# Changing a nanobody against a helix-turn-helix protein

The target is a sigma factor-like helix-turn-helix DNA-binding protein from Eubacteriales.

Target sequence: MSQTLEQEVMERLPLWENIESGALLYALKQLDERERYVFLARVLDKRPFDVIGVQLGLSYKGAAAVYYRAIRKLKKSIEGVNGYDI

Starting nanobody, numbered sequentially along the chain: QVQLQESGGGLVQAGGSLRLSCAVSGITVSSAMMYWYRQAPGKQRELVAIISTFGSTIYADSAKGRFTISRDNTKNTVYLQMDNLKPEDTAVYYCNADGDGANYWGQGTQVTVSS

Backbone model:
Amino acid sequence: MSQTLEQEVMERLPLWENIESGALLYALKQLDERERYVFLARVLDKRPFDVIGVQLGLSYKGAAAVYYRAIRKLKKSIEGVNGYDI
Amino acid sequence: QVQLQESGGGLVQAGGSLRLSCAVSGITVSSAMMYWYRQAPGKQRELVAIISTFGSTIYADSAKGRFTISRDNTKNTVYLQMDNLKPEDTAVYYCNADGDGANYWGQGTQVTVSS
């Protein structure tokens, strides 16, 4: 479930090599600071959730929850639609 | 009490180079996600580069191959090395940070590239 949603979002995000600065800025603006931090730590640094959790004072599940909340927000931003994501 | 102070901007001819600095106080740069943005007159502010807490970097297409974001943890300072500058790089450049639950901006430094 969570991995399938993640894949859907990553396929629809502009490729890192091809991201226009405006498109990247728009996508990151949809996230709050913690979501943006966790998202970038996961996708750029490939940091495991248990490591992110320790660094932020969150459990493994807490860090994962922040990440997947970020993913849901990014999906909505990419699709430009209200409602029925997933 | 978090402060981000940019410096190193100025006037340079096309093809030239500049190094921008962002001196940070109140937070540790190695514990933050650090960003460079720029805004040209009459245009929207745009992302230029990101450096993560582990030091991983992302660049906007307009910056790739010409700009390098880096940091010096000892000086608590982030840099943007800009090479092969073009007139379209003319903008106010801003340092930005995500850390400790908040987002922080510097005041900006002007870069002007003449042809």

All structures and effects on binding described here are computer predictions, not laboratory measurements.

## 1. Tyr35Phe/Ile50Thr/Gly99Glu

What does Tyr35Phe/Ile50Thr/Gly99Glu do to the starting nanobody, our first parent?

Prediction: The modelled interface deteriorates sharply, and the mutant finds no reliable pose. In the parent, Tyr35 in CDR1 and Ile50 in CDR2 both rest on target Leu40, with Tyr35 also against target Arg36. Threonine may cover the leucine poorly, while glutamate at CDR3 position 99 could repel nearby target Glu33.

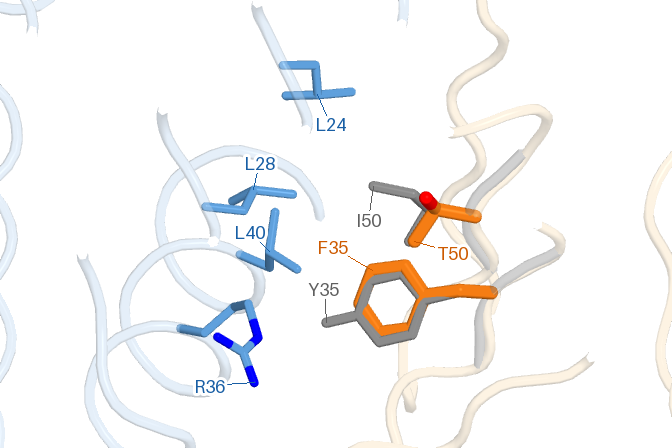
Tyr35Phe/Ile50Thr overlaid on the parent's pose near target Arg36 and Leu40, with old side chains gray, new ones orange and target residues blue. Each close-up shows one of several predicted models, with close polar atoms joined by dashes; only those that persist from model to model count as bonds in the text.

## 2. Met33Ile/Asp98Asn/Gly101Asn

How does the same parent take Met33Ile/Asp98Asn/Gly101Asn?

Prediction: The modelled interface deteriorates badly, leaving placement uncertain. The parent's flexible Met33 lies against target Tyr37, Leu40 and Ala41, a patch that branched isoleucine may fit less well. Asparagine also lacks the charge for Asp98's salt bridge to target Arg36. Gly101 only grazed target Glu33.

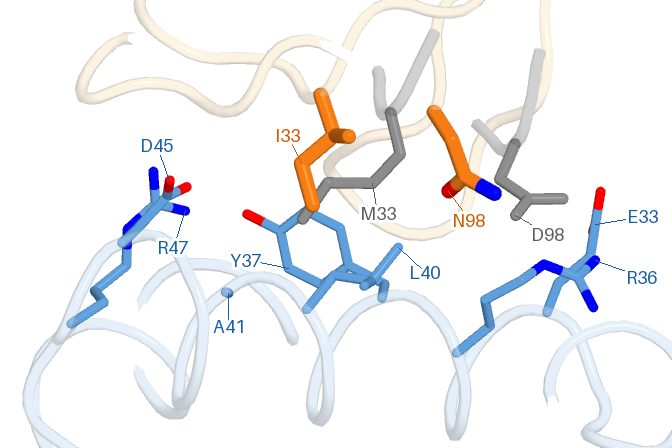
Met33Ile/Asp98Asn near target Arg36, Tyr37, Leu40 and Ala41.

## 3. Ser31Thr/Ser56His/Asn103Ser

What follows from Ser31Thr/Ser56His/Asn103Ser, one change in each CDR?

Prediction: The modelled interface improves, and this mutant becomes the parent. Ser56 merely rested on target Leu44; the longer, polar His56 keeps that contact and hydrogen-bonds to both the Leu44 backbone and target Asp45. The binder's Thr31 and Thr53 gain backbone hydrogen bonds with target Tyr37 and Asp45, respectively, and Ser103 settles against target Glu33. Any of these gains could contribute.

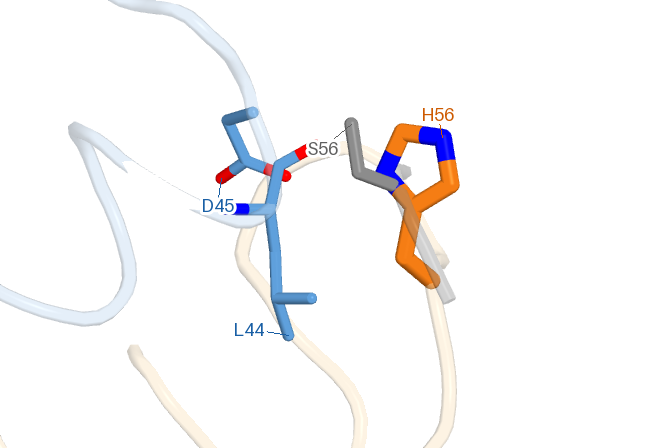
Ser56His beside target Leu44 and Asp45.

## 4. Tyr35His/Phe54His/Tyr59Gln

Where does Tyr35His/Phe54His/Tyr59Gln take the new parent?

Prediction: The modelled interface deteriorates steeply. Tyr35 hydrogen-bonded to target Arg36 and lay against it and Leu40, whereas the shorter histidine hardly reaches Arg36. His54 still touches target Asp45 but lacks Phe54's backbone hydrogen bond to it, and binder residues 31 and 53 lose contacts with target Tyr37. Gln59 preserves a backbone bond to target Ser21, so the trouble probably lies elsewhere.

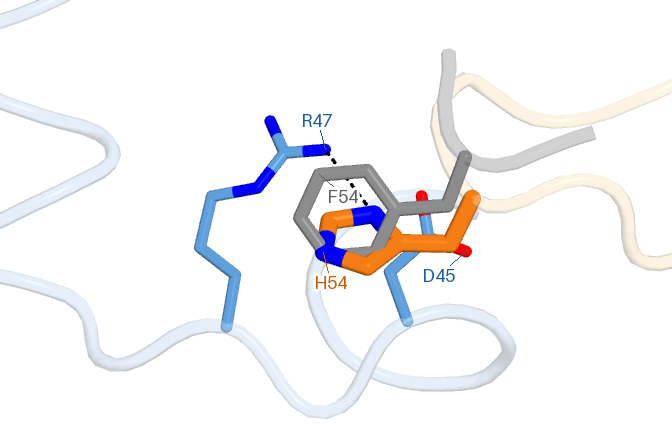
Phe54His beside target Asp45 and Arg47.

## 5. Ser52Thr/Phe54Asp/Ser103Glu

What happens with Ser52Thr/Phe54Asp/Ser103Glu?

Prediction: A large deterioration leaves the modelled interface without a dependable pose. Phe54 sat against target Asp45 and Ser103 against target Glu33, so both new acids plausibly meet like charges. Threonine retains the hydroxyl with which Ser52 bonded to target Asp45.

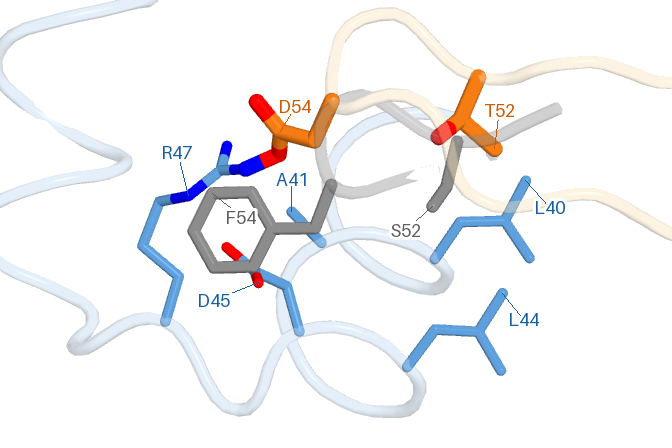
Phe54Asp/Ser52Thr near target Leu44, Asp45 and Arg47.

## 6. Thr53Leu/Phe54Ala/Asp98Lys

How does Thr53Leu/Phe54Ala/Asp98Lys compare with the parent?

Prediction: The modelled interface deteriorates greatly, and no convincing complex emerges. Leucine cannot reproduce Thr53's side-chain hydrogen bonds to target Asp45 and Arg47, and alanine removes the ring that lay on Asp45. Lys98 may also face repulsion from target Arg36, formerly its position's salt-bridge partner.

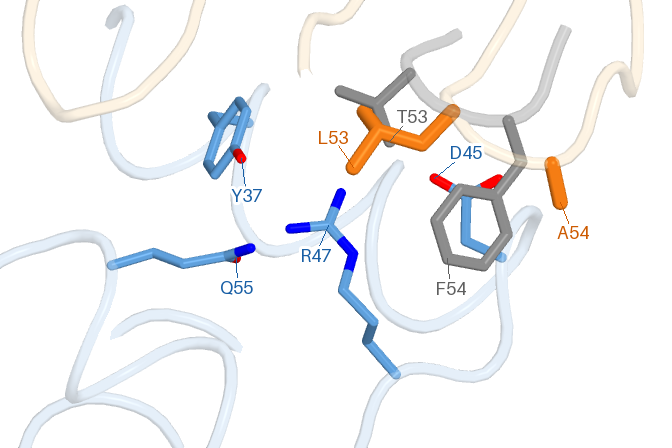
Thr53Leu/Phe54Ala near target Tyr37, Asp45 and Arg47.

## 7. Tyr35Glu/Thr53Tyr

What should we expect of Tyr35Glu/Thr53Tyr?

Prediction: Here the modelled interface deteriorates severely, with no settled pose. Glutamate might pair with target Arg36, but it gives up the ring that covered Arg36 and Leu40. Tyrosine may be too bulky for Thr53's place among target Tyr37, Asp45 and Arg47.

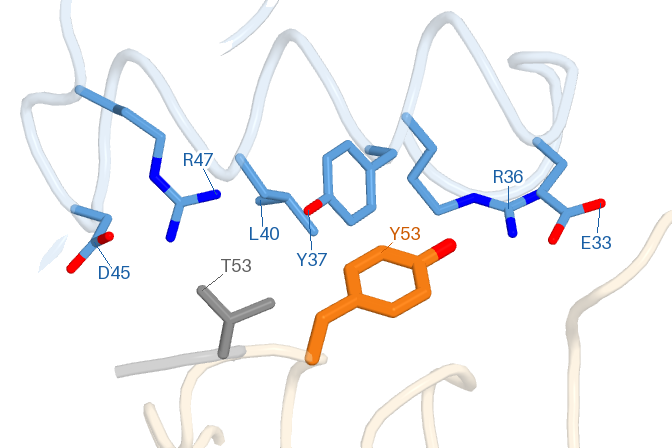
Thr53Tyr near target Tyr37, Asp45 and Arg47.

## 8. Met33Phe/Thr53Tyr/Phe54Arg

And if the changes are Met33Phe/Thr53Tyr/Phe54Arg?

Prediction: The modelled interface deteriorates sharply, and the nanobody cannot be placed reliably. Met33 and Thr53 both touched target Tyr37, so two new rings may crowd it. Whatever attraction Arg54 offers target Asp45 does not rescue the combination.

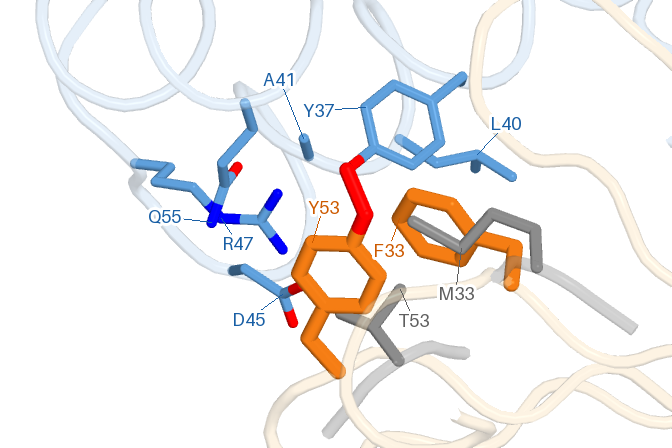
Met33Phe/Thr53Tyr near target Tyr37, Leu40 and Arg47.

## 9. Ser52His/Tyr59Leu

What comes of the CDR2 pair Ser52His/Tyr59Leu?

Prediction: The modelled interface deteriorates markedly, with no trustworthy pose. Little Ser52 hydrogen-bonded to target Asp45, and a ring may not fit in its place. Tyr59 bonded to target Ser21 through backbone, which leucine could in principle also do.

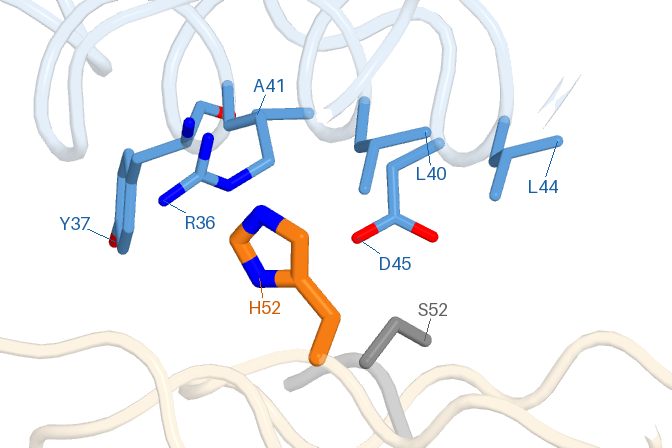
Ser52His near target Leu40, Leu44 and Asp45.

## 10. Ser52Tyr/Gly99His/Gly101Ser

How does Ser52Tyr/Gly99His/Gly101Ser fare?

Prediction: The modelled interface deteriorates heavily, and the pose is unresolved. Tyrosine's hydroxyl probably sits too far out to replace Ser52's bond to target Asp45. The two binder glycines only brushed the target, but side chains there could restrict the shape of CDR3.

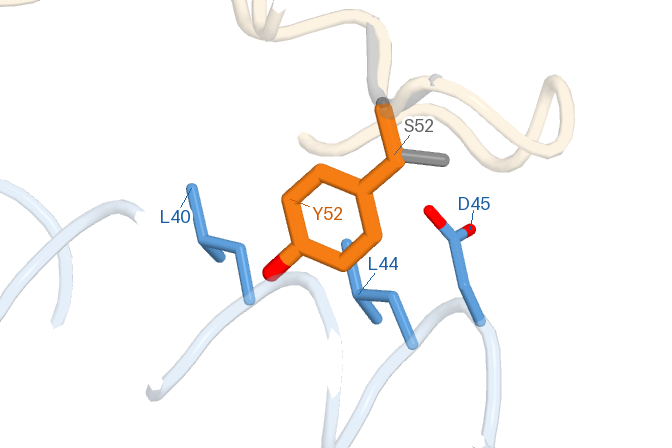
Ser52Tyr overlaid on the parent's pose near target Leu40, Leu44 and Asp45.

## 11. Thr53Pro/Phe54Gly

What is the effect of Thr53Pro/Phe54Gly?

Prediction: The modelled interface improves, giving us a new parent. Pro53 still lies against target Tyr37 but gives up threonine's hydrogen bonds to target Asp45 and Arg47. Gly54 keeps only the backbone bond to Asp45. Fewer contacts do not explain a gain; proline followed by glycine often suits a tight turn, so the pair may stabilize CDR2.

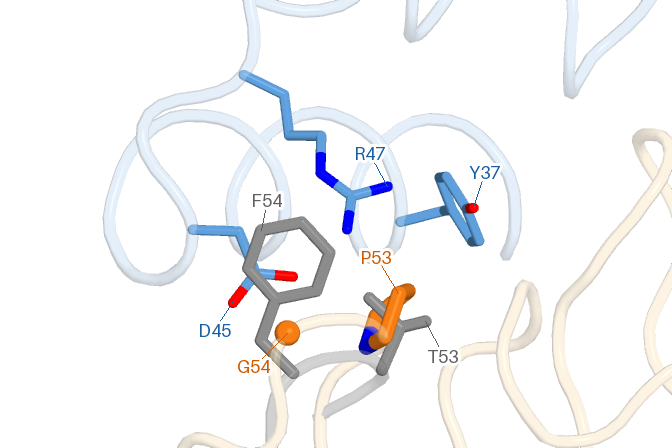
Thr53Pro/Phe54Gly near target Tyr37, Asp45 and Arg47.

## 12. Ser52Thr/Asp98Phe/Asp100Gly

What does this parent make of Ser52Thr/Asp98Phe/Asp100Gly?

Prediction: The modelled interface improves, and all three changes carry forward. Phe98 gives up the salt bridge to target Arg36 but spreads across target Glu33, Arg34 and Tyr37, suggesting that broad packing can replace a charge pair. Thr52 keeps the hydrogen bond to target Asp45, so it is not ruled out by mutant 5. Gly100, like the aspartate, makes little contact. The binder's Ile58 gains target Leu25 and Leu40, although contacts with target Ala41 and Lys29 disappear.

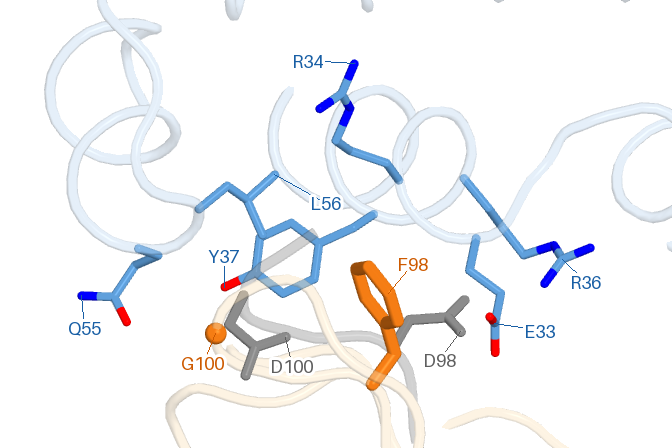
Asp98Phe/Asp100Gly near target Glu33, Arg34, Arg36, Tyr37 and Gln55.

## 13. Thr31Asp/Pro53Ile/Gly99Val

Which way does Thr31Asp/Pro53Ile/Gly99Val move things?

Prediction: The modelled interface deteriorates. Asp31 loses threonine's backbone hydrogen bond to target Tyr37 and its packing on target Gln55. Ile53 adds contacts with target Arg47 and Asp45, while position 99 still has no stable partner. The losses at 31, or a looser turn without proline, may outweigh the additions.

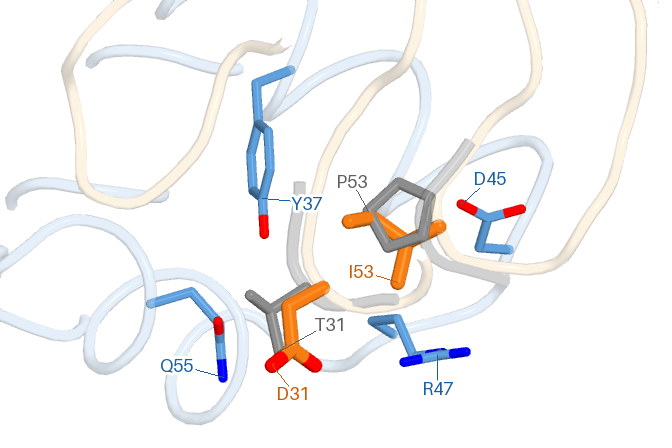
Pro53Ile/Thr31Asp near target Tyr37, Asp45, Arg47 and Gln55.

## 14. Ala32Ile/Tyr35Met/Tyr59Phe

What about Ala32Ile/Tyr35Met/Tyr59Phe?

Prediction: This mutant's modelled interface deteriorates. Met35 scarcely reaches target Arg36, which tyrosine both covered and hydrogen-bonded, and that is the likeliest cost. Ile32 stays as marginal as alanine. Phe59 gains a backbone bond to target Ser21, and binder Gly100 one to target Gln55, without making up the difference.

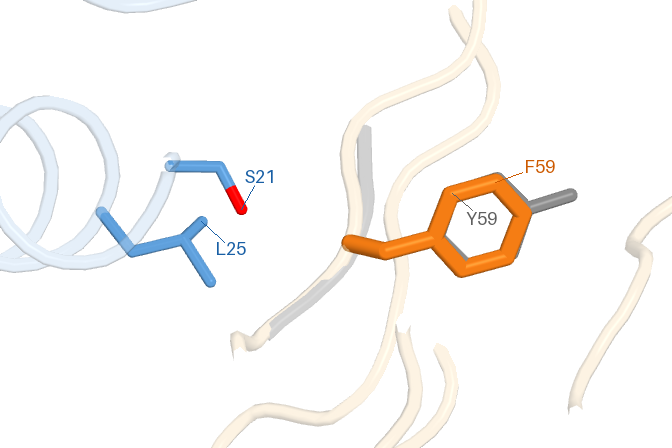
Tyr59Phe near target Ser21 and Leu25.

## 15. Gly54Tyr/Tyr59Asp/Phe98Leu

How does the parent respond to Gly54Tyr/Tyr59Asp/Phe98Leu?

Prediction: The modelled interface deteriorates drastically, with no credible pose. Tyr54 may strain the turn beside target Asp45, and leucine offers less surface than Phe98 to target Glu33, Arg34 and Tyr37. Asp59 brings charge near the nonpolar target Leu25.

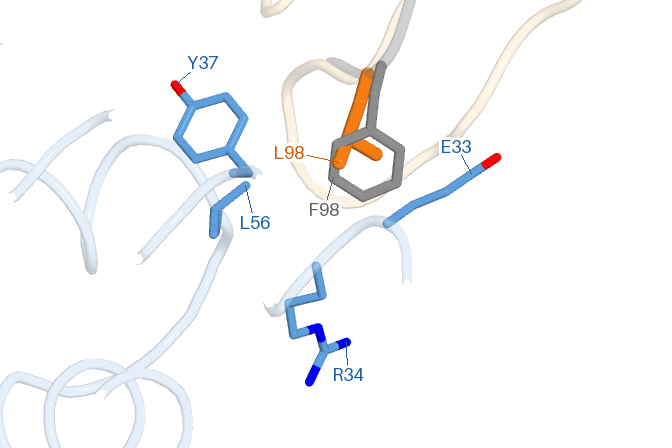
Phe98Leu near target Glu33, Arg34 and Tyr37.

## 16. Met33Tyr/Thr52Lys/Pro53Asp

What results from Met33Tyr/Thr52Lys/Pro53Asp?

Prediction: The modelled interface deteriorates profoundly, and placement becomes uncertain. Lysine complements target Asp45 in charge but may be too long for Thr52's site. Tyr33 and Asp53 also replace two nonpolar side chains that lay against target Tyr37.

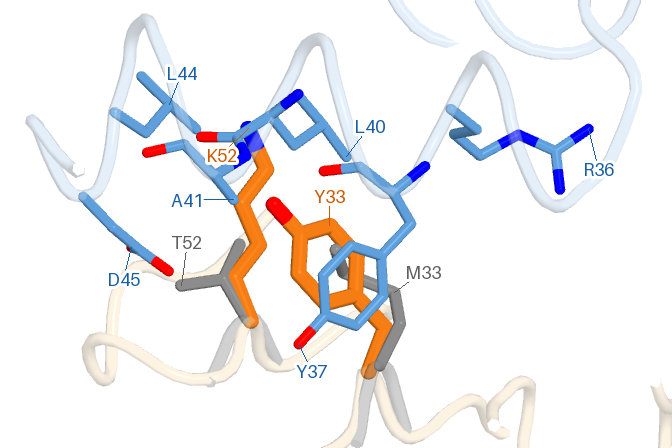
Met33Tyr/Thr52Lys overlaid on the parent's pose near target Tyr37, Leu40 and Asp45.

## 17. Met33His/Phe98Asn

Where does Met33His/Phe98Asn leave the design?

Prediction: The modelled interface deteriorates sharply, despite new hydrogen bonds. His33 keeps methionine's packing partners and bonds to target Arg47; Asn98 bonds to target Glu33 but loses target Arg34. Meanwhile, the binder's Tyr35 loses its bond to target Arg36, Pro53 leaves target Tyr37, and Thr31 leaves target Gln55. The new polar contacts seem a poor trade for the parent's fit.

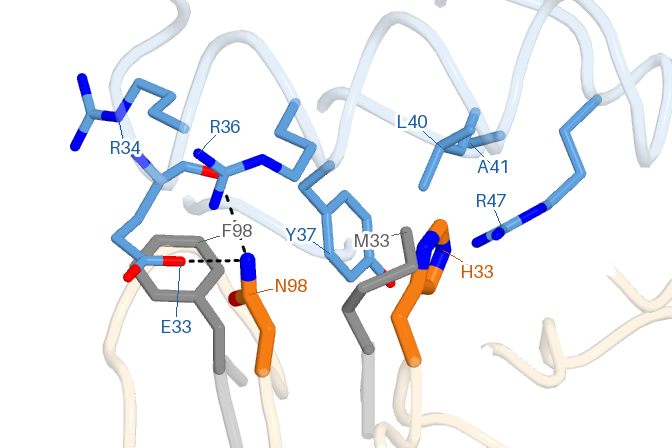
Met33His/Phe98Asn near target Glu33, Arg34, Tyr37, Leu40 and Arg47.

## What does this target want?

The best design is mutant 12, which includes the changes of mutants 3 and 11. Its interface is confidently modelled and greatly improved over the start.

Final sequence: QVQLQESGGGLVQAGGSLRLSCAVSGITVSTAMMYWYRQAPGKQRELVAIITPGGHTIYADSAKGRFTISRDNTKNTVYLQMDNLKPEDTAVYYCNAFGGGASYWGQGTQVTVSS

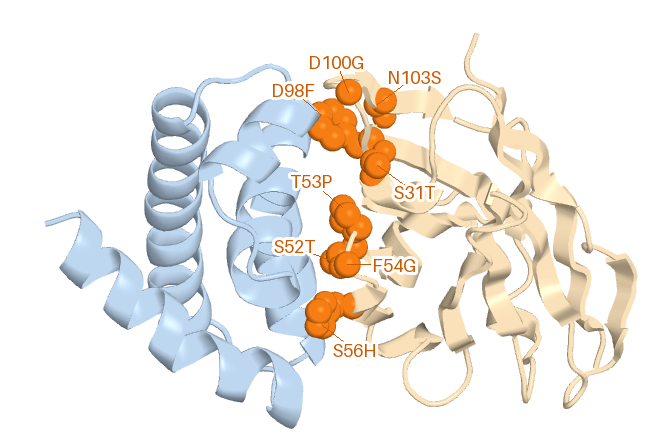
The final complex, with the target pale blue, the binder pale orange and side chains differing from the start as orange spheres.

The predictions favor nonpolar cover for the target's helices: flexible Met33 on Tyr37 and Leu40, aromatic Phe98 across Glu33, Arg34 and Tyr37, and aliphatic Ile58 on Leu25, Leu40 and Leu44. Binder Tyr35 supplies both a ring and a hydroxyl for target Arg36.

Around target Asp45, they favor a small hydroxyl side chain at binder position 52, proline and glycine at 53 and 54, and a hydrogen-bonding histidine at 56. At the edges, the binder's Thr31 bonds to target Tyr37, Ser103 to Glu33, and framework Asp61 to Ser21 and Gly22.

The predictions argue against replacing binder Met33 or Tyr35, placing bulk at 52, putting acids at 54 or 103, and trading Phe98's packing for hydrogen bonds. Since every change came with others, these preferences are inferences from combinations.